# Designing an antibody Fv against Francisella tularensis dihydrofolate reductase

Target, dihydrofolate reductase from Francisella tularensis: DLKNLKKITENKYIVICRKTFESIGRPLPNRKNIILTRNKEYKQDKCLIINSNQDILNYAESKPHYEIFIIARAQIYKEYLKYADRVYIT

Starting Fv, numbered sequentially along each chain: VH: QVQLRESGPGLVKPSQTLSLTCTVSGDSILDGDFFWNWIRQRPGRGLEWIGYITVDSSTEYNPSLRSRIAISLETAKNQLSLRLSSVSAADTAIYYCARQDIEFDEELVTFYFDFWGQGTLVTVSS VL: DIQMTQSPSSLSASVGDRVTITCRASHNIYGKPNWYQQKPGKAPKLLIYANSNLQSGVPSRFSGSGSRTDFTLTISSLQPEDFAAYYCQQIVNYRDTFGQGTRLEIK

Folding the sequences together gives this model.
Amino acid sequence: DLKNLKKITENKYIVICRKTFESIGRPLPNRKNIILTRNKEYKQDKCLIINSNQDILNYAESKPHYEIFIIARAQIYKEYLKYADRVYIT
Amino acid sequence: QVQLRESGPGLVKPSQTLSLTCTVSGDSILDGDFFWNWIRQRPGRGLEWIGYITVDSSTEYNPSLRSRIAISLETAKNQLSLRLSSVSAADTAIYYCARQDIEFDEELVTFYFDFWGQGTLVTVSS
Amino acid sequence: DIQMTQSPSSLSASVGDRVTITCRASHNIYGKPNWYQQKPGKAPKLLIYANSNLQSGVPSRFSGSGSRTDFTLTISSLQPEDFAAYYCQQIVNYRDTFGQGTRLEIK
């Protein structure tokens, strides 16, 4: 349910691919905003930058008690099915 | 229901600092994940976004005004404020504060202004 | 230089007319705009958010459509209370950006 997404992502980690972030245009408050981009020189104030899907998975393994929400296209969704009870894809 | 009300001097002299306060009632600015905005409307012109502040103190400002803007929260009074320095006649406008909420729509996020204050006219004149 | 351009800037119409107002972003954006109504001496009021969702209490004669850079607000049968200014708004290049407005007047 997309209307619940705002509430359930509150105070969580959210991962946003770069093109989606540029469409959104700002970090969401009360959330840890992570931008996924292959551009290793990409900078965005108040966001963490992660450069690969594997780095997100490694990060998720290092934070086993955290919920991570991915706001991304369906293609990315399939790469995260292993973590489905902790990773949400819109 | 949430209500917003702007207050401040109606007349400001050129080169001084314009200072406005927005008082929020009916809800706490510490609750939720809203963006708290200032928007103005110069005579005969459309709406111009000034900037926002969030509860975690993140701000963004309109680049054309950035060097002259400071937006802050006064959480004890449930208020946000705007300071605009070095004003000129071009800063004469009706100033609004507005709450901005978030809507998730598939793979997009939309930000919209759901509650506005009634506005306060600030005239910059000698 | 990022702009939201509304067309037309001013429009005269009669009660009962179908009215169309367009909003164009200056370059390709992937978001969905909001639409606001402003009557003289009043604050803006939200009509439509995320392109096509009517705000509570807004009559169904208002609708929004479009995609990418071109978006449209339609009033299917104009009523006397609809004579006002209309603004589209979206985040463009990291800032809240309003169209310049469309003033809808009685013919």

Every structure and outcome here reflects a prediction model's view of the interface, not a laboratory measurement.

## 1. VH E106V

VH E106V appears, in the prediction, to have little effect on binding. Both glutamate and valine rest against target L2, so this CDR-H3 contact does not seem to need a charge. The starting design remains the incumbent.

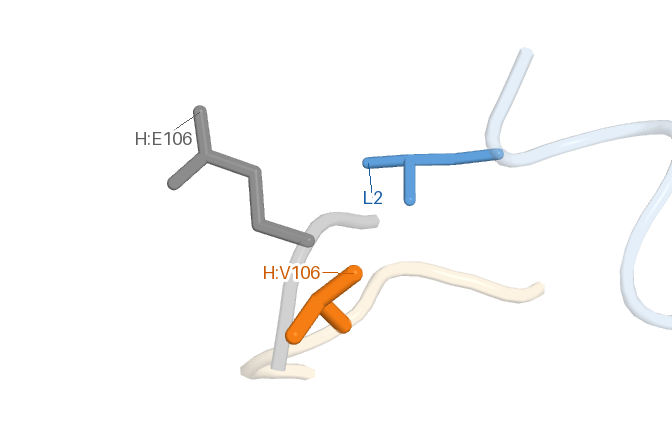
VH E106V beside target L2, with the old side chain gray, the new one orange and the target blue. Dashes in these pictures mark polar contacts in a single prediction; the discussion ignores those that don't recur across predictions.

## 2. VH F104D + E107Y

Predicted affinity for VH F104D + E107Y declines from the incumbent's. In CDR-H3, VH F104 lies against target L5, K6 and L28, while VH E107 only grazes target T20 and R73. The mutant cannot be placed reliably. Putting a carboxylate among leucines is a plausible cause, but the replacements are not separated. Neither is kept.

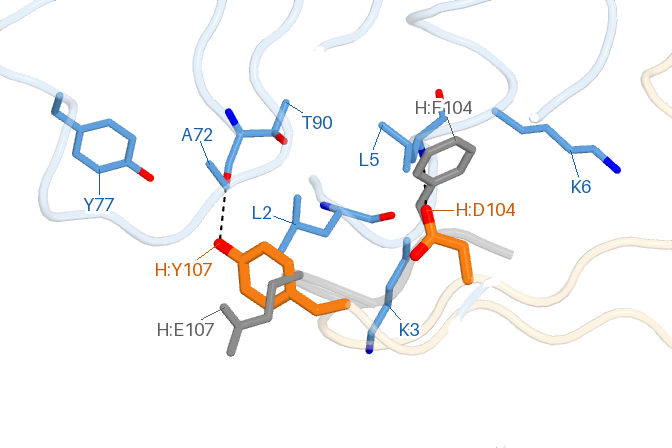
VH F104D + E107Y with nearby target residues, including L2, L5 and K6.

## 3. VH D105T

The VH D105T variant is predicted to bind better. Both side chains merely brush target L2, so local contacts do not explain the gain. Farther away, VL Y94 forms backbone hydrogen bonds with target G25 and R26 and reaches P27, although its packing against G25 goes, as does that of VH T54 against target P29. This mutant becomes the incumbent.

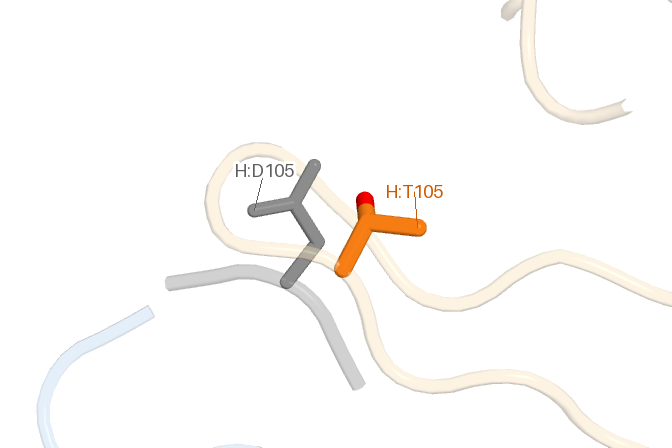
VH D105T, with no target residue close enough to be drawn.

## 4. VH I102F

In silico, VH I102F should raise affinity. The CDR-H3 isoleucine meets only target P29, whereas phenylalanine also covers target K6 and L28, and its backbone hydrogen-bonds to K6. The broader ring probably buries more nonpolar surface, outweighing some contacts lost by CDR-L3. The replacement is carried forward.

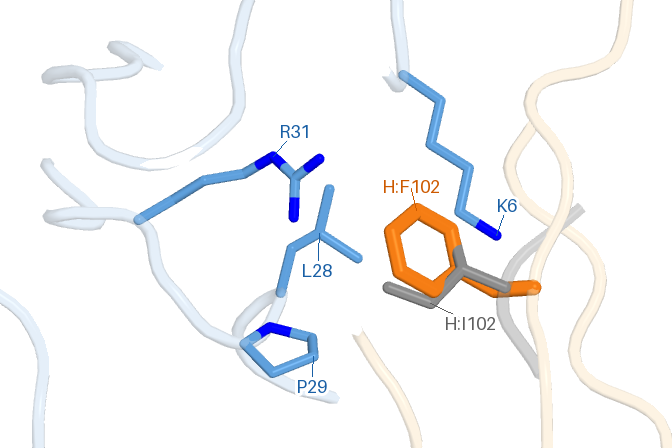
VH I102F among target K6, L28, P29 and R31.

## 5. VH F104L + V109I

Swapping in VH F104L + V109I is expected to give a stronger binder. VH L104 keeps the phenylalanine's contacts with target L5, K6 and L28, adds T9 and I71, and forms backbone hydrogen bonds with N4 and L5. VH I109 extends the valine's reach from target I24 to L28.

Both aliphatic side chains seem to suit this hydrophobic patch, though this mutant cannot divide the credit. Both join the incumbent.

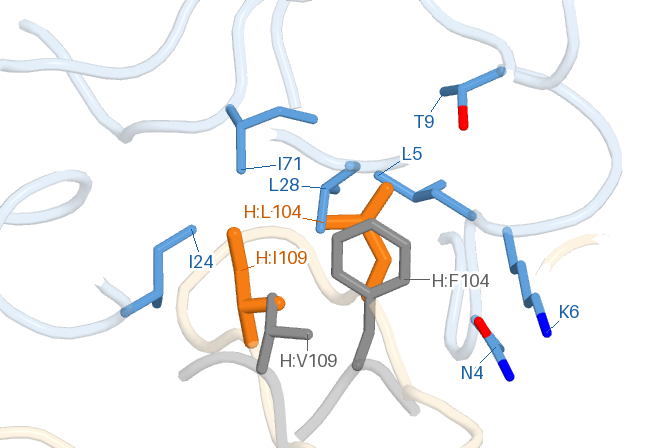
VH F104L + V109I with target N4, L5, K6, T9, I24, L28 and I71.

## 6. VH D33N + VL Y30D + VL D96A

The model suggests that VH D33N + VL Y30D + VL D96A leaves affinity far lower than before. In the incumbent, VH D33 forms a salt bridge with target R31, VL D96 forms one with target R26, and VL Y30 leans on target S23. The mutant has no dependable binding geometry. Removing the acidic partners of both arginines is a likely cause, but no single replacement can be blamed. All are discarded.

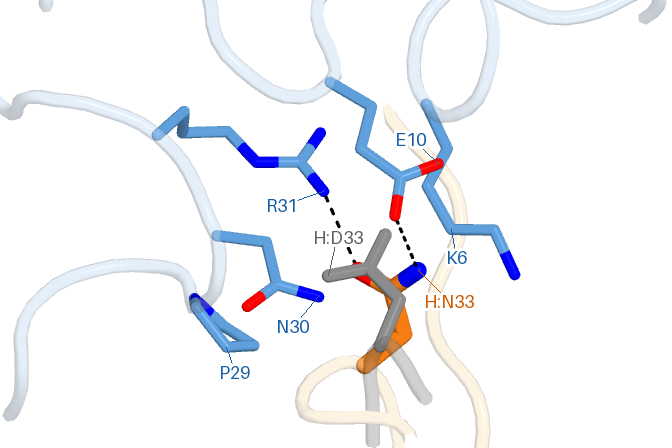
VH D33N near target K6, E10, P29, N30 and R31.

## 7. VL Y30N

VL Y30N appears to leave predicted binding about unchanged. The CDR-L1 tyrosine touches target S23, while the shorter asparagine finds no lasting partner. That contact probably contributes little, and the incumbent stays.

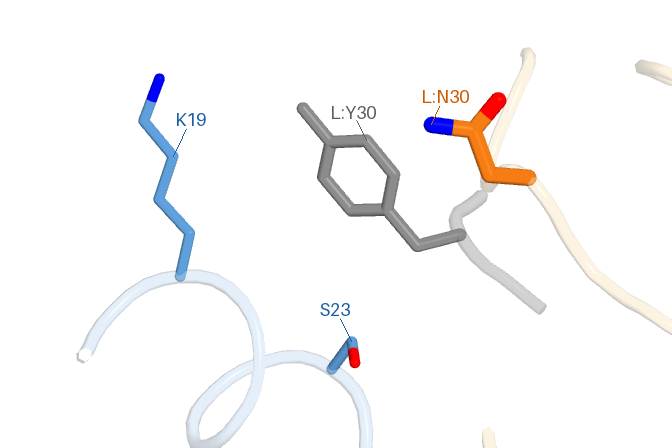
VL Y30N near target K19 and S23.

## 8. VH F34Y + I109L

Computed affinity for VH F34Y + I109L falls far below the incumbent's. VH position 34 only skims target K6 and P29 with either ring. Leucine at VH 109 keeps target I24 but loses L28. VH F102 also withdraws from target P29 and R31, and VH L104 from target T9.

Leucine's different branching may disturb the CDR-H3 packing, although the added tyrosine hydroxyl could contribute. Neither replacement is kept.

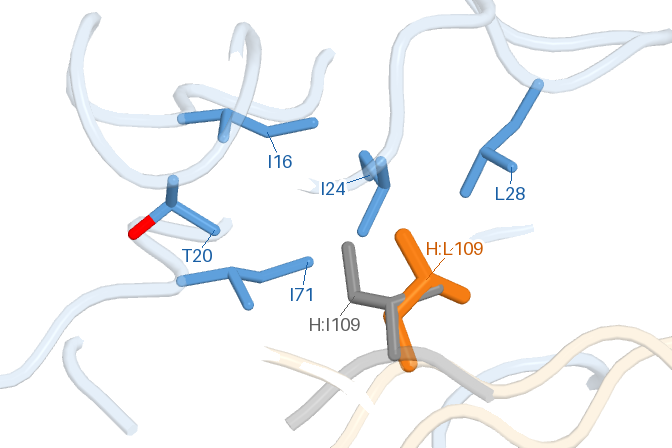
VH I109L among target I16, T20, I24, L28 and I71.

## 9. VH E106P + VL Y30N

The VH E106P + VL Y30N variant is predicted to bind about as well as the incumbent. Proline keeps the glutamate's contact with target T90 and adds L5. Meanwhile, VL N30 again gives up target S23, and VH L104 loses target T9. The loop seems to tolerate a rigid residue here without clear benefit, so the incumbent stands.

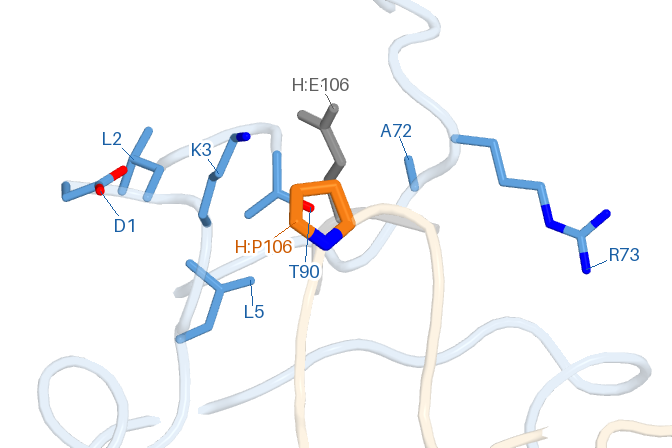
VH E106P with surrounding target residues, including L2, L5 and T90.

## 10. VH F34L

In silico, VH F34L should leave affinity much the same. Leucine loses the ring's faint contact with target K6 and P29. Elsewhere, CDR-H1 loses hydrogen bonds to target N30, while VH F102 regains one to target K6. An aromatic ring seems unnecessary at VH 34, but the replacement is not adopted.

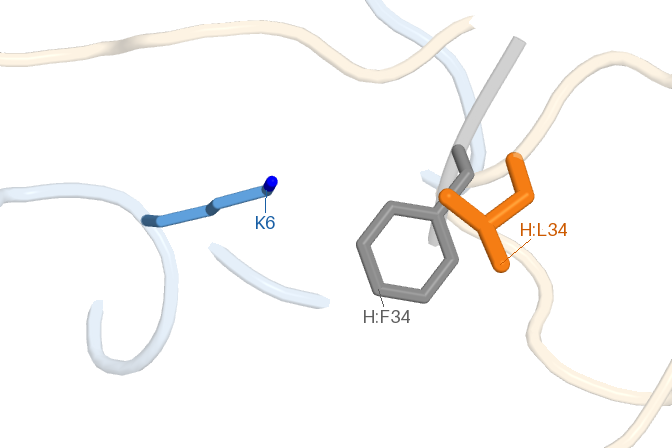
VH F34L near target K6.

## 11. VH E103D

Swapping in VH E103D is expected to give an equally good binder. Glutamate rests against target N4, and the shorter aspartate hydrogen-bonds to it. The bond may bring little because water can satisfy the same polar groups. The incumbent is retained.

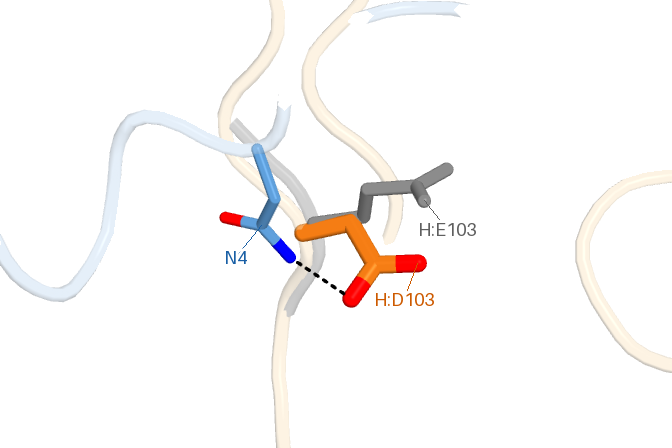
VH E103D beside target N4.

## 12. VH Q100E + E103V + E106P

The model suggests that VH Q100E + E103V + E106P leaves affinity about where it was. VH E100 turns a hydrogen bond with target R26 into a salt bridge, VH V103 meets target L2 instead of N4, and VH P106 again adds target L5. VH L104 loses target K6.

Since R26 already pairs with VL D96, another acid may add little, or the effects may cancel. None is carried forward.

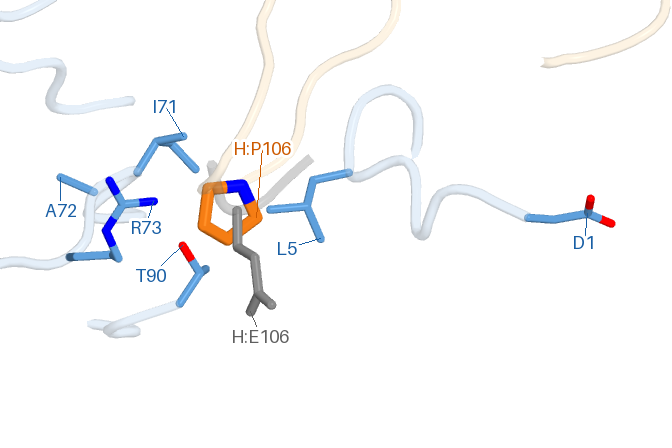
VH E106P with nearby target residues, including L5, I71 and T90.

## 13. VH I109V

VH I109V appears to impair predicted binding. Valine, shorter by a methyl group, still touches target I24 but no longer reaches L28. This reversion isolates isoleucine's value, and it echoes the contact lost with leucine in mutant 8. Both length and branching probably matter for spanning these target residues. VH I109 stays.

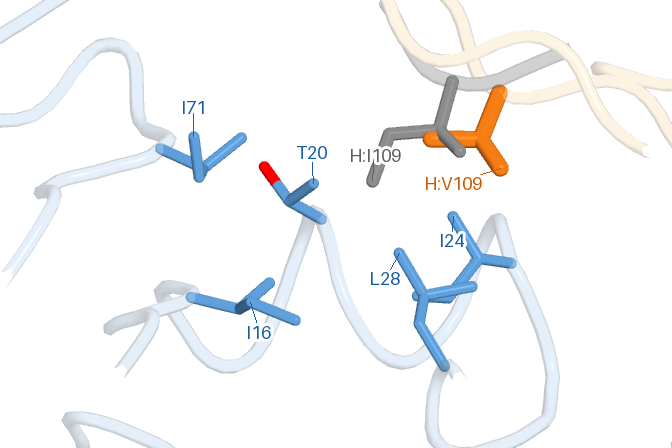
VH I109V among target I16, T20, I24, L28 and I71.

## 14. VH F34R

Predicted affinity for VH F34R shows no real departure from the incumbent's. In place of a ring that scarcely meets the target, arginine puts a positive charge near target K6. VH D33 loses its packing against K6, while VH F102 gains a backbone hydrogen bond to it. As with leucine, VH 34 seems peripheral and forgiving. The incumbent is unchanged.

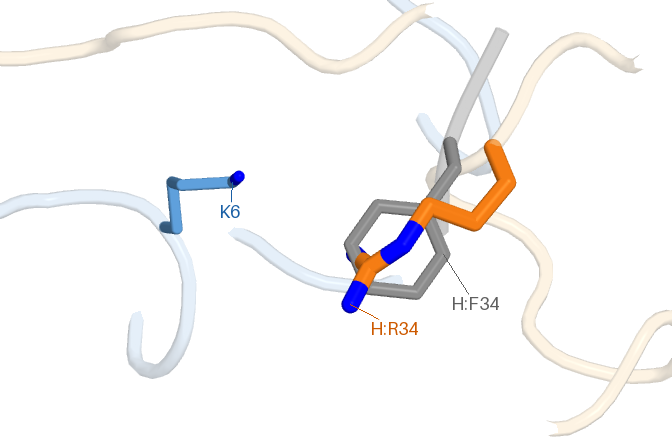
VH F34R near target K6.

## 15. VH L104Y

The VH L104Y variant is predicted to bind worse. Tyrosine still contacts target L5, K6, L28 and I71, and it hydrogen-bonds to T9. However, leucine's backbone hydrogen bonds to target N4 and L5 disappear. The starting phenylalanine lacked them too, which suggests that a bulky ring keeps the loop from settling against the target. Leucine is retained.

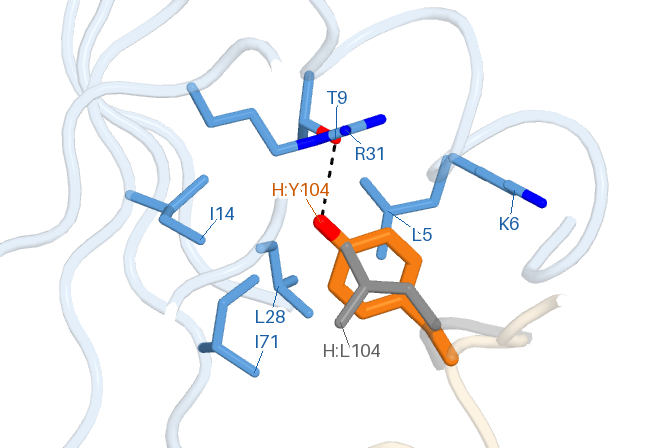
VH L104Y with surrounding target residues, including L5, K6, T9, L28 and I71.

## 16. VH D56F + L104N

In silico, VH D56F + L104N should lower affinity sharply. In the incumbent, VH D56 of CDR-H2 touches target P29 and hydrogen-bonds to the N30 backbone, while VH L104 fills the hydrophobic patch. The mutant's placement is too uncertain to assign contacts.

As in mutant 2, a small polar residue at VH 104 accompanies the decline, though phenylalanine's inability to make the aspartate's hydrogen bond may also matter. Both replacements are dropped.

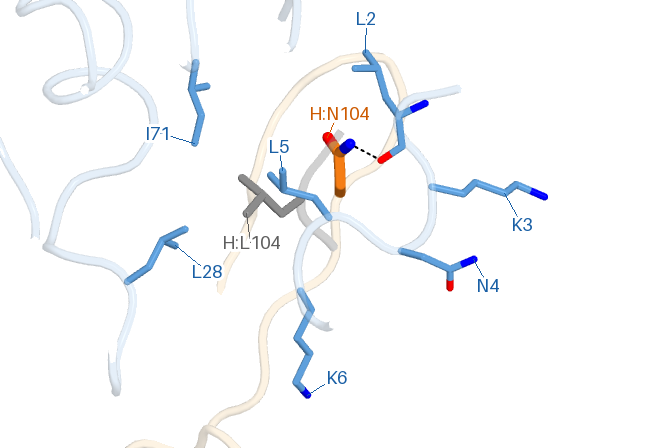
VH L104N with nearby target residues, including N4, L5, K6, L28 and I71.

## 17. VH S58D + VH F111I + VL G31A

Swapping in VH S58D + VH F111I + VL G31A is expected to give a stronger binder. In CDR-H2, the serine hardly reaches target K46, whereas aspartate forms a salt bridge with it, and VH Y52 adds a hydrogen bond to the same lysine. VH I111 keeps target R26 and L28 but releases I24, while VH I109 gains target T20. VL position 31 makes no persistent contact before or after.

The new charge pair is an attractive explanation, but it is not isolated. All three replacements enter the incumbent.

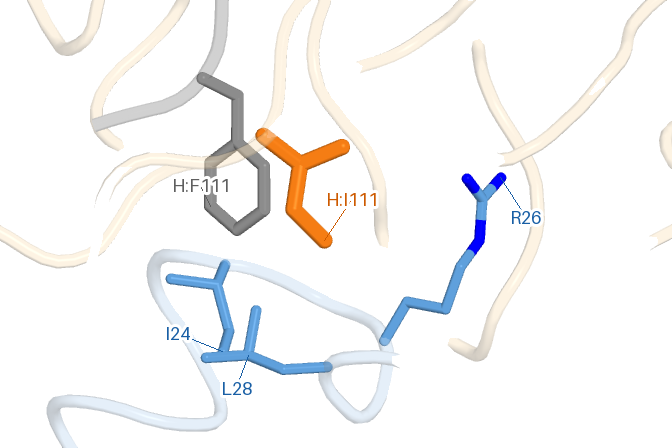
VH F111I beside target I24, R26 and L28.

## 18. VH D33E + VH D58N + VL V92I

The model suggests that VH D33E + VH D58N + VL V92I leaves affinity lower than before. VH E33 keeps the salt bridge to target R31, but loses the hydrogen bond to N30 and presses against the like-charged E10. Neutral VH N58 touches target K46 without a salt bridge, and the VH Y52 hydrogen bond goes too. VL I92 loses valine's slight contact with target G25, and VH I109 shifts from target L28 to I16.

Poorer charge matching may be responsible, though the causes cannot be separated. The incumbent stays.

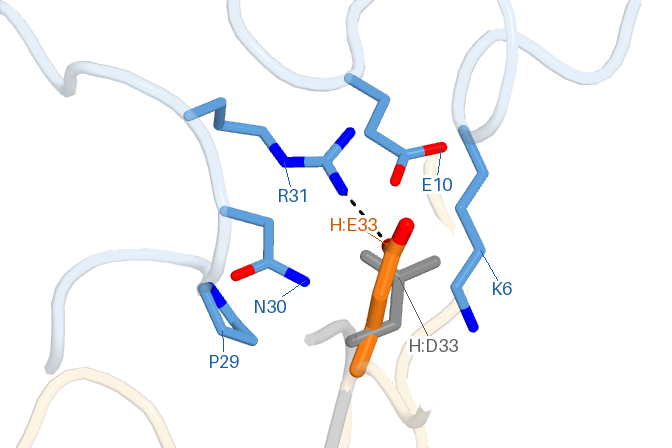
VH D33E near target K6, E10, P29, N30 and R31.

## The resulting design

Mutant 17 is the best overall, with a confidently modelled interface and far better predicted binding than the start. It carries VH S58D + I102F + F104L + D105T + V109I + F111I, together with VL G31A.

Final sequence: VH: QVQLRESGPGLVKPSQTLSLTCTVSGDSILDGDFFWNWIRQRPGRGLEWIGYITVDSDTEYNPSLRSRIAISLETAKNQLSLRLSSVSAADTAIYYCARQDFELTEELITIYFDFWGQGTLVTVSS VL: DIQMTQSPSSLSASVGDRVTITCRASHNIYAKPNWYQQKPGKAPKLLIYANSNLQSGVPSRFSGSGSRTDFTLTISSLQPEDFAAYYCQQIVNYRDTFGQGTRLEIK

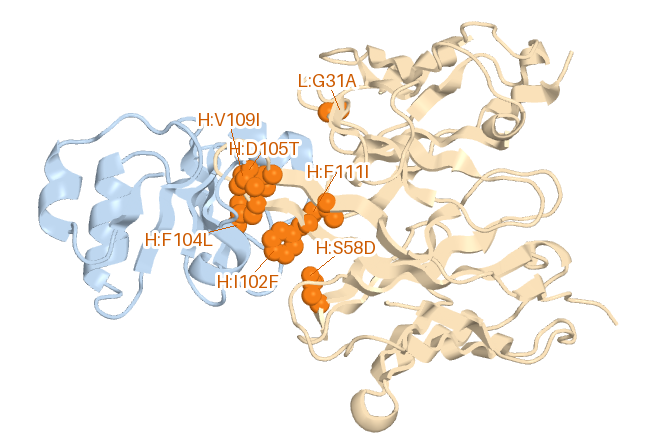
The final complex, with the target pale blue, the binder pale orange and the side chains that differ from the start as orange spheres.

## What this target wants from a binder

The predictions favor a closely fitted hydrophobic CDR-H3 over target L5, I24, L28, P29 and I71. That means a broad ring at VH 102, leucine at VH 104 to allow backbone pairing with target L5, and isoleucine at VH 109 to span target I24 and L28. Threonine is preferred to aspartate at VH 105, for reasons that remain unclear.

Around this core, the favored design meets the target's positive charges with acids: VH D33 with target R31, VH D101 with target K6, VH D58 and E60 with target K46, and VL D96 with target R26. VL Y94 adds backbone hydrogen bonds to target G25 and R26. None of these positions was varied alone, so their individual worth is uncertain.

VH 34, 103 and 106 and VL 30 tolerate several side chains with little predicted gain. The predictions argue against tyrosine at VH 104 and valine at VH 109. Less directly, from combined replacements, they also disfavor small polar residues at VH 104, leucine at VH 109, and removing the acids that face the target's arginines and lysines.